The target was the Hypervirulence associated protein TUDOR domain-containing protein from Hyphomicrobiales.

Target sequence: MSHKFKIGQHVRQLGISYAGNKSTVDGLFEVIRLTPDDRSGEPTYRIKSASGERAVREGELTPA

Starting minibinder sequence: SLLLNVDAKSLEEVKRYLAKIVKNIDKMSKEEVLYIIDKILFNMDHNPNFKAGPYIRRMSKKMDKRLDKLADLIQKGKLSKKEIKKRIKEIILQ

Modelled complex:
Amino acid sequence: MSHKFKIGQHVRQLGISYAGNKSTVDGLFEVIRLTPDDRSGEPTYRIKSASGERAVREGELTPA
Amino acid sequence: SLLLNVDAKSLEEVKRYLAKIVKNIDKMSKEEVLYIIDKILFNMDHNPNFKAGPYIRRMSKKMDKRLDKLADLIQKGKLSKKEIKKRIKEIILQ
């Protein structure tokens, strides 16, 4: 419903490691936009790094 | 209301959503336009059709970058609806 992270906040994107454990994807991102919830109602974000921008779900992010 | 859920499976379908924005922009708020653009961006990042080869990946990344720049400018209040319309038309023609 409401977005946990704020515009300007630095975050890391979580991924799934080879062994199935959650781990960060390389690099630091900044939240640049709070975007509409996905179909399941999960907040989404536009995030930016030196290499580009992407759209992600809130569950993929952790504070940096 | 017009485009609550974006489910485009190709860049051609993305352009059709963008054309609908152009057609209806006089009756839309800037917030509604931004909403739809961000839905398009999310759809493109999460549908593997947009990564299905080097040509498609390159064209999809070009579209993503242009739409993200437009969304950023709209969010920051830097564009009139006339300017937004013009930029969307330019994106469709690319």

All structures were computed, and every effect on binding is a prediction that has not been tested by experiment.

The first variant, D to E at position 72 in the binder's helix 4, was predicted to diminish binding. Both side chains only grazed target R33, so the longer acid gained nothing, though the contacts did not explain why it did worse. The starting design remained the incumbent.

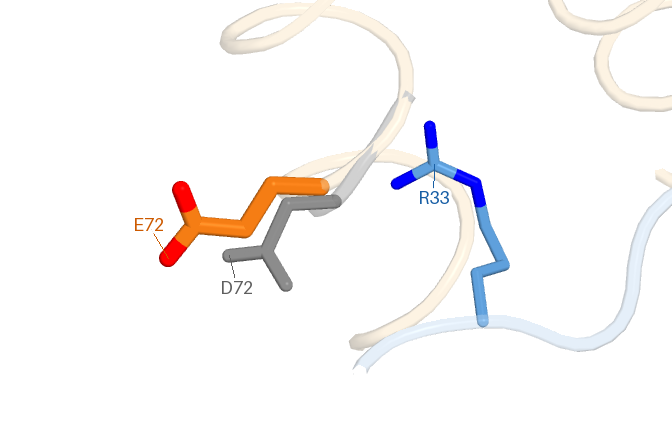
D to E at position 72 near target R33, with the old side chain gray, the new one orange and target residues blue. Each close-up shows one of several predicted models, with close polar atoms joined by dashes; the text follows the consensus of the predictions, so the two can differ.

Changing D to K at position 68, also in helix 4, diminished predicted binding. D68 had formed salt bridges with target R33 and R46. The lysine hydrogen-bonded to the backbone of target E53 but brought a positive charge close to R46, which also lost its bridge to binder D64. Charge reversal beside these arginines probably cost more than the new contacts returned.

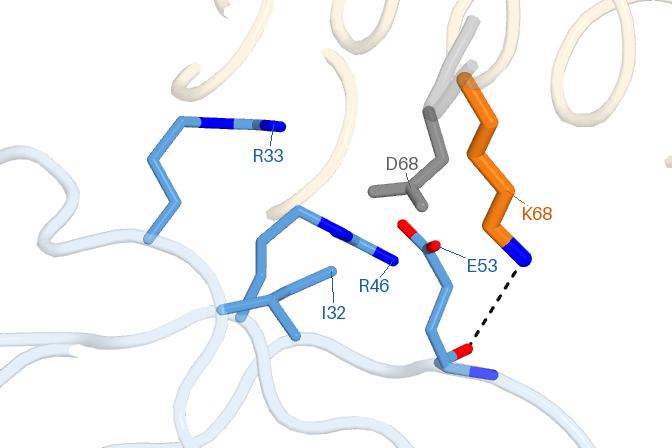
D to K at position 68, with target I32, R33, R46 and E53.

A mutation of D to L at position 72 was predicted to diminish binding. The leucine made only glancing contact with target I32 and R33, perhaps too little to bury a hydrophobic side chain.

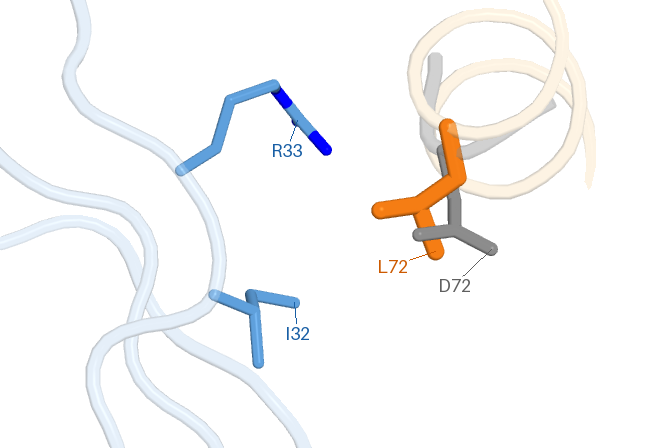
D to L at position 72, with target I32 and R33.

In the binder's helix 2, L to E at position 41 was predicted to diminish binding sharply. L41 had rested against target R46, and the variant could not be placed reliably on the target. Although an acid can pair with arginine, this site seemed to need nonpolar packing.

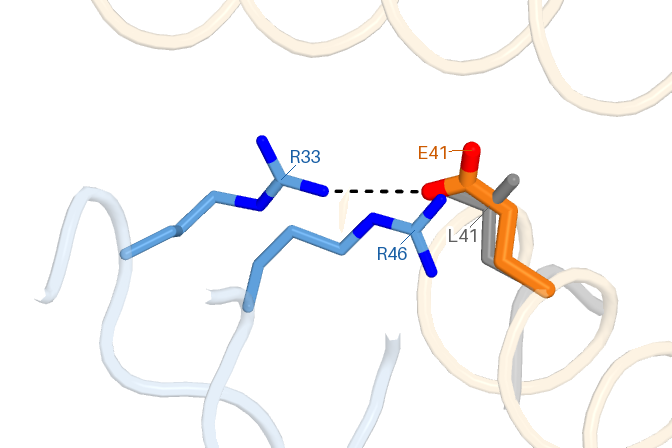
L to E at position 41, with target R33 and R46.

Predicted binding was greatly diminished by F to K at position 42 in helix 2. The ring had lain against target D38, T44, A55 and R57, whereas the lysine variant had no dependable binding mode. A flexible cation was presumably a poor substitute for a broad aromatic surface, especially near R57.

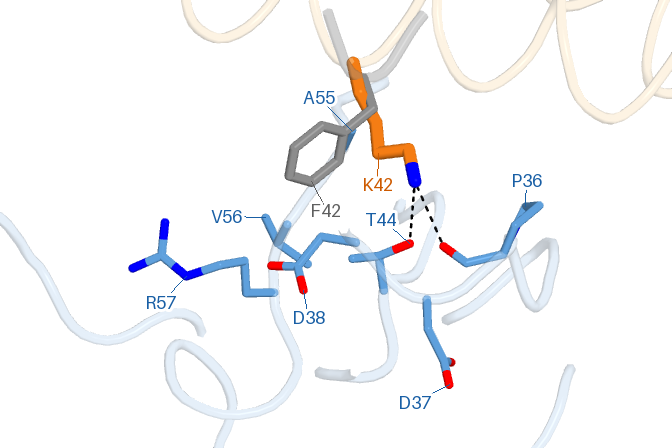
F to K at position 42, with target residues including D38, T44, A55 and R57.

The variant with D to H at position 38, in helix 2, had severely diminished predicted binding. Binder D38 had packed against target R33 and T35 and formed a salt bridge with R33. With histidine the arrangement of the complex became uncertain, plausibly through lost charge, added bulk or both.

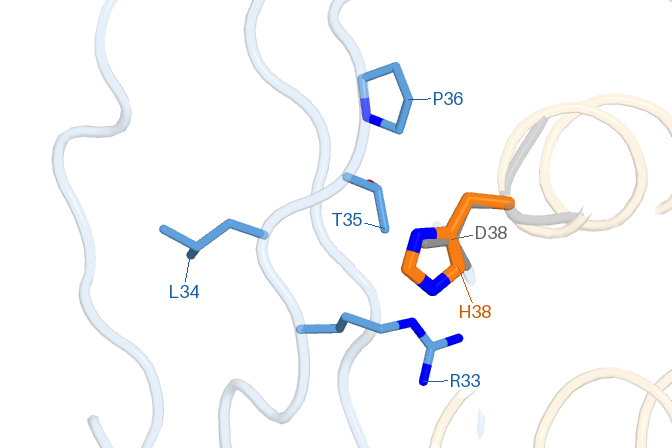
D to H at position 38, overlaid on the earlier design's pose, with target R33, L34, T35 and P36.

Mutating L to A at position 70 in helix 4 was predicted to boost binding, and this variant became the incumbent. Neither residue made a lasting contact with the target, so the interface offered no explanation. An indirect effect on how the binder's helices packed was possible.

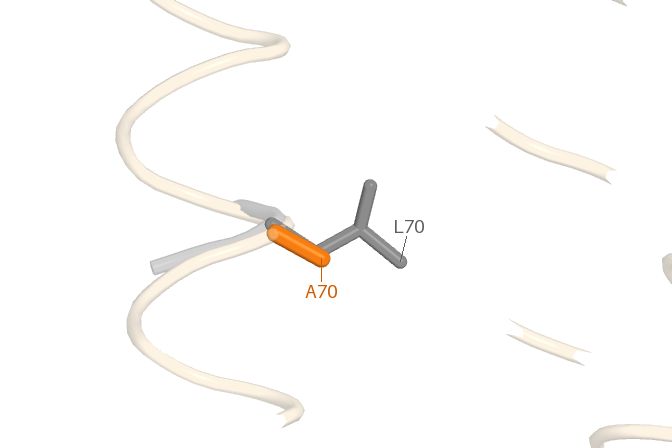
L to A at position 70, with no target residue near enough to draw.

With D to N at position 72, predicted binding was essentially unchanged, and the mutation was not kept. The amide turned a marginal contact with target R33 into a hydrogen bond, and binder D7 gained a salt bridge to target R39, but these additions brought no clear advantage.

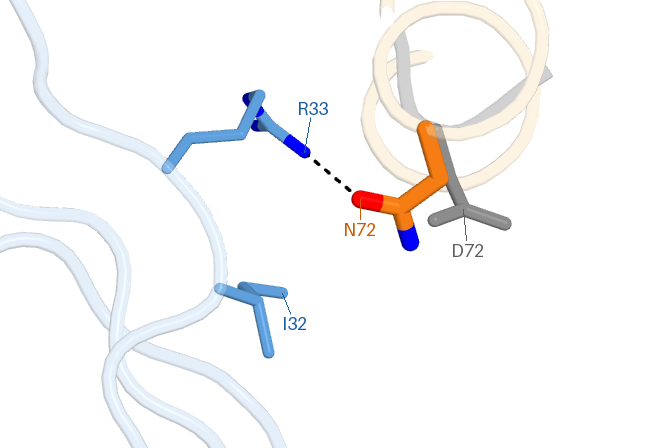
D to N at position 72, with target I32 and R33.

Changing D to E at position 38 was predicted to diminish binding greatly. The glutamate kept the salt bridge to target R33 and the packing against R33 and T35, and it also reached target P36, while binder D7 paired with target R39. These contacts did not account for the loss. Together with the histidine result, it suggested a site fitted to a short side chain.

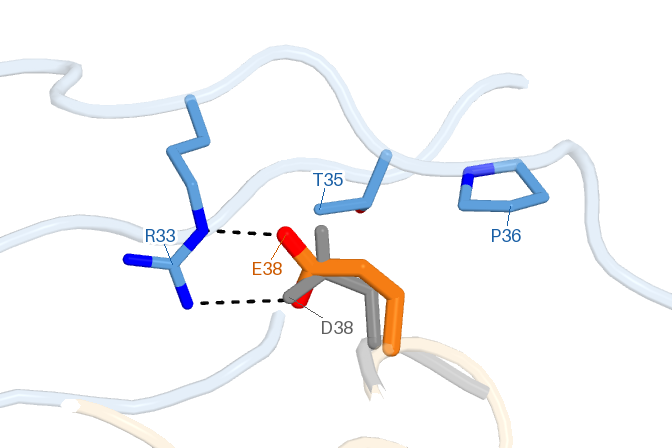
D to E at position 38, with target R33, T35 and P36.

In helix 2, D to E at position 45 boosted predicted binding and joined A70 in the incumbent. The glutamate preserved the salt bridge to target R46 and the packing and backbone hydrogen bond at target A55, while extending to target R54. Binder H46 also gained a hydrogen bond to the A55 backbone, and binder L34 settled against target R33. The extra reach may have let the helix sit better along the target's strands.

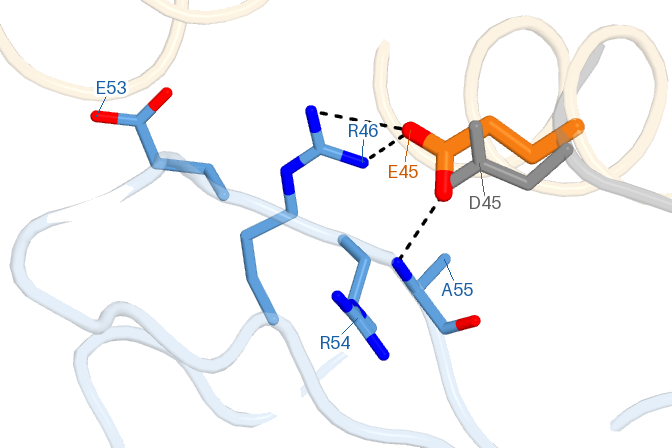
D to E at position 45, with target R46, E53, R54 and A55.

Repeated on this incumbent, D to N at position 72 left predicted binding about level and was set aside. Where D72 had only brushed target R33, N72 hydrogen-bonded to target R33 and E53. However, binder D68 lost its salt bridge to R33, and binder D38 and E45 lost some packing, so gains and losses may have cancelled.

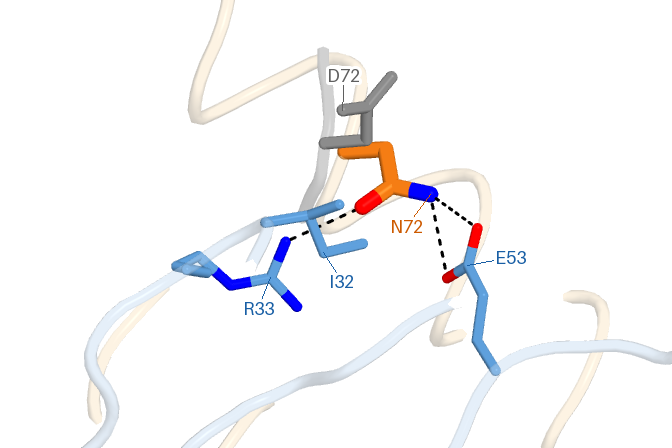
D to N at position 72, with target I32, R33 and E53.

The mutation H to N at position 46 in helix 2 was predicted to diminish binding markedly. H46 had pressed against target A55 and hydrogen-bonded to its backbone, while the asparagine scarcely reached target A55 and R57. The bridge from binder D68 to target R33 also disappeared. The smaller amide apparently could not cover the distance that the ring had spanned.

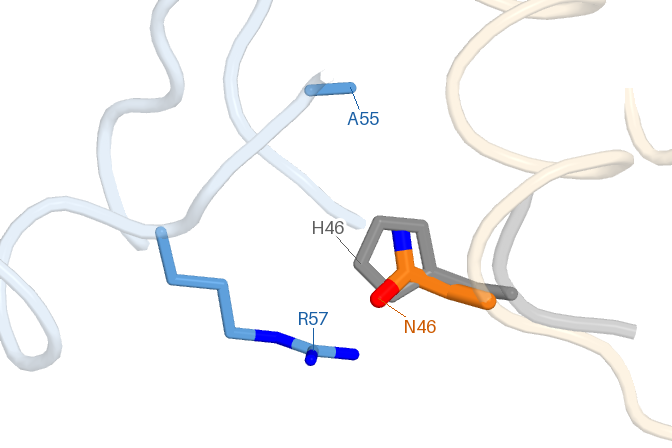
H to N at position 46, with target A55 and R57.

Little change in binding was predicted for D to S at position 64 in helix 4, and the incumbent stood. The serine gave up a salt bridge to target R46 and made no persistent contact of its own. Binder E45 switched its bridge from R46 to target R54. Either that rearrangement compensated or the D64 bridge had contributed little.

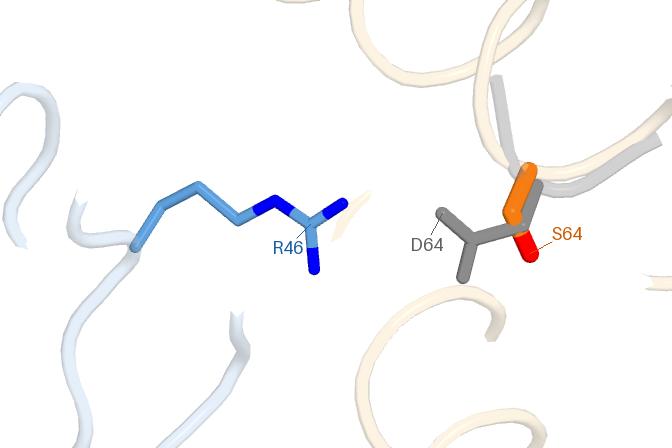
D to S at position 64, with target R46.

Changing F to Q at position 42 strongly diminished predicted binding. Without the ring against target D38, T44, A55 and R57, no trustworthy placement emerged. Since a neutral side chain had now fared badly as well as lysine, lost aromatic packing was a likelier cause than charge alone.

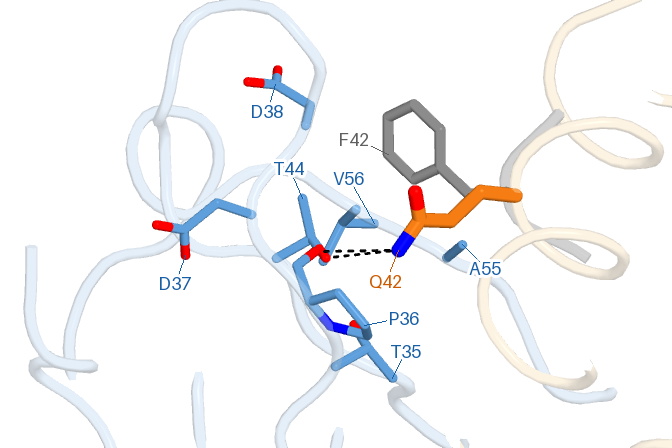
F to Q at position 42, with target residues including D38, T44 and A55.

A boost in binding was predicted for D to E at position 68, which was carried forward with E45 and A70. The glutamate kept the salt bridge and packing at target R46, lost the bridge to target R33 and packed against target E53 despite their like charges. Binder Q75 gained a hydrogen bond to R33, while binder E45 lost its packing against target A55. The longer acid may have fitted better while still countering the charge of R46.

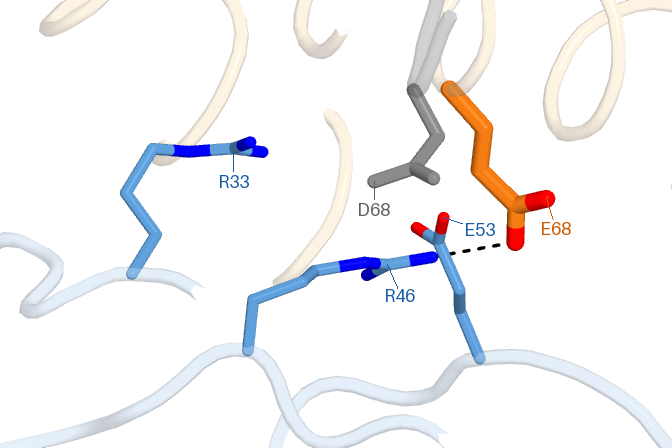
D to E at position 68, with target R33, R46 and E53.

Mutating E to S at position 45 was predicted to diminish binding steeply. The serine retained the hydrogen bond to the backbone of target A55 but not the salt bridge to target R46, and binder H46 lost its own bond to that backbone. A small polar group seemed insufficient here.

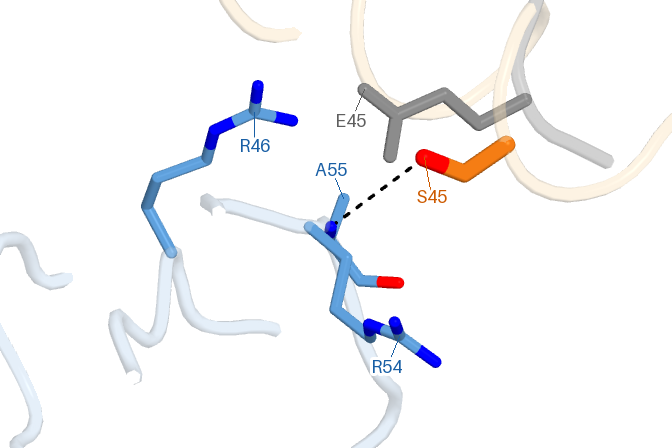
E to S at position 45, with target R46, R54 and A55.

Predicted binding was diminished by E to Q at position 45. The glutamine kept the backbone hydrogen bond and packed against target R54 and A55, but could form no salt bridge with target R46. This nearly shape-preserving swap pointed to a role for charge, while the larger loss with serine suggested that length mattered too.

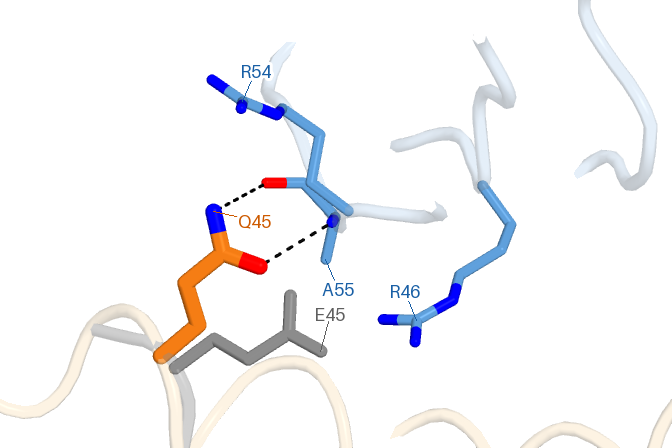
E to Q at position 45, with target R46, R54 and A55.

For E to R at position 68, the prediction was diminished binding. The arginine still lay against target R46 and E53, but the salt bridge to R46 gave way to neighboring positive charges. Binder L41 and D64 also lost their contacts with R46. As with lysine, repulsion probably unsettled this patch.

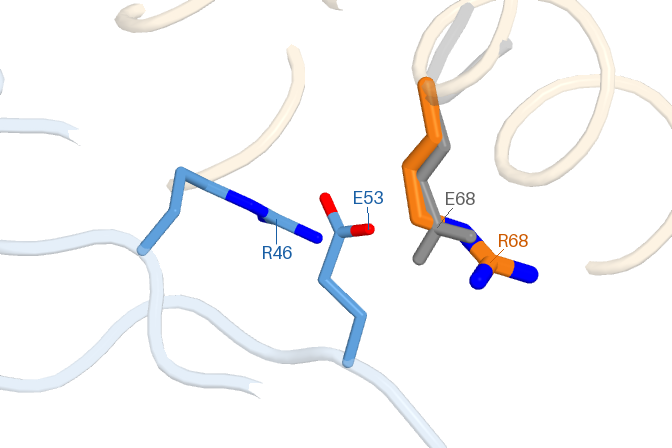
E to R at position 68, with target R46 and E53.

In helix 2, L to F at position 34 was predicted to diminish binding severely. Binder L34 had leaned on target R33, and the phenylalanine variant could not be positioned with confidence. The larger, rigid ring may have crowded that spot, although no reliable contacts were available to show it.

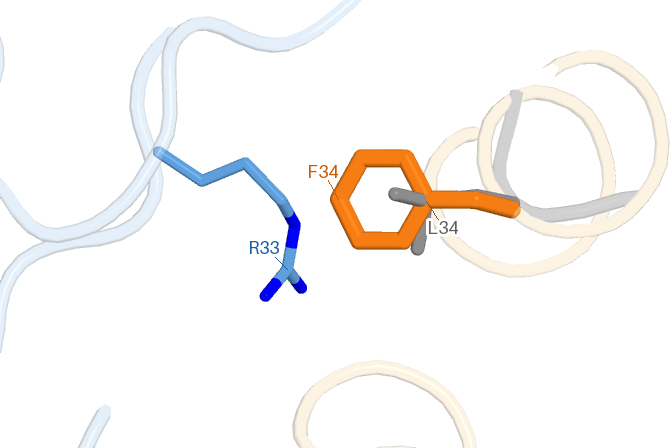
L to F at position 34, overlaid on the earlier design's pose, with target R33.

The best design overall combined L to A at position 70, D to E at position 45 and D to E at position 68. Together these mutations were predicted to boost binding greatly over the start, and the interface was modeled with confidence.

Final minibinder sequence: SLLLNVDAKSLEEVKRYLAKIVKNIDKMSKEEVLYIIDKILFNMEHNPNFKAGPYIRRMSKKMDKRLEKAADLIQKGKLSKKEIKKRIKEIILQ

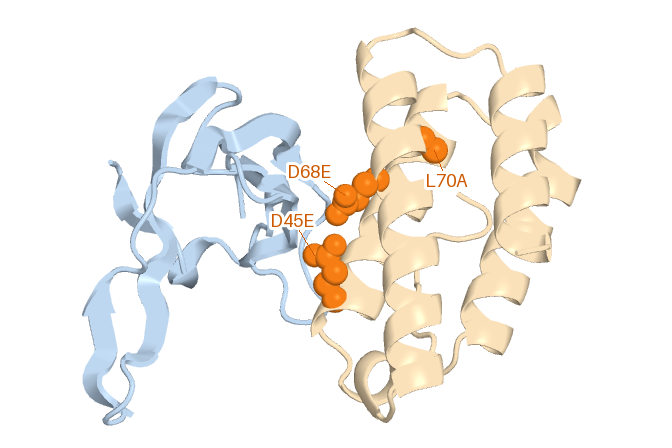
The final complex, with the target pale blue, the binder pale orange and side chains that differ from the start as orange spheres.

The predictions favored a binder that met target R33 and R46 with acids of suitable length: a short D at position 38 and the longer E at positions 45 and 68. In helix 2 they also favored L34 and L41 against those arginines, an aromatic F42 on the patch around target T44 and A55, and H46 within reach of the A55 backbone. Binder Y35, K39 and Q75 made contacts but were never varied. In helix 4, A was preferred to L at position 70, which lacked a stable target contact, while position 64 tolerated S and position 72 tolerated N. The predictions argued against positive charge at binder position 68, neutral residues at 45, polar replacements at 41 or 42, a smaller amide at 46, and larger side chains at 34, 38 or 72.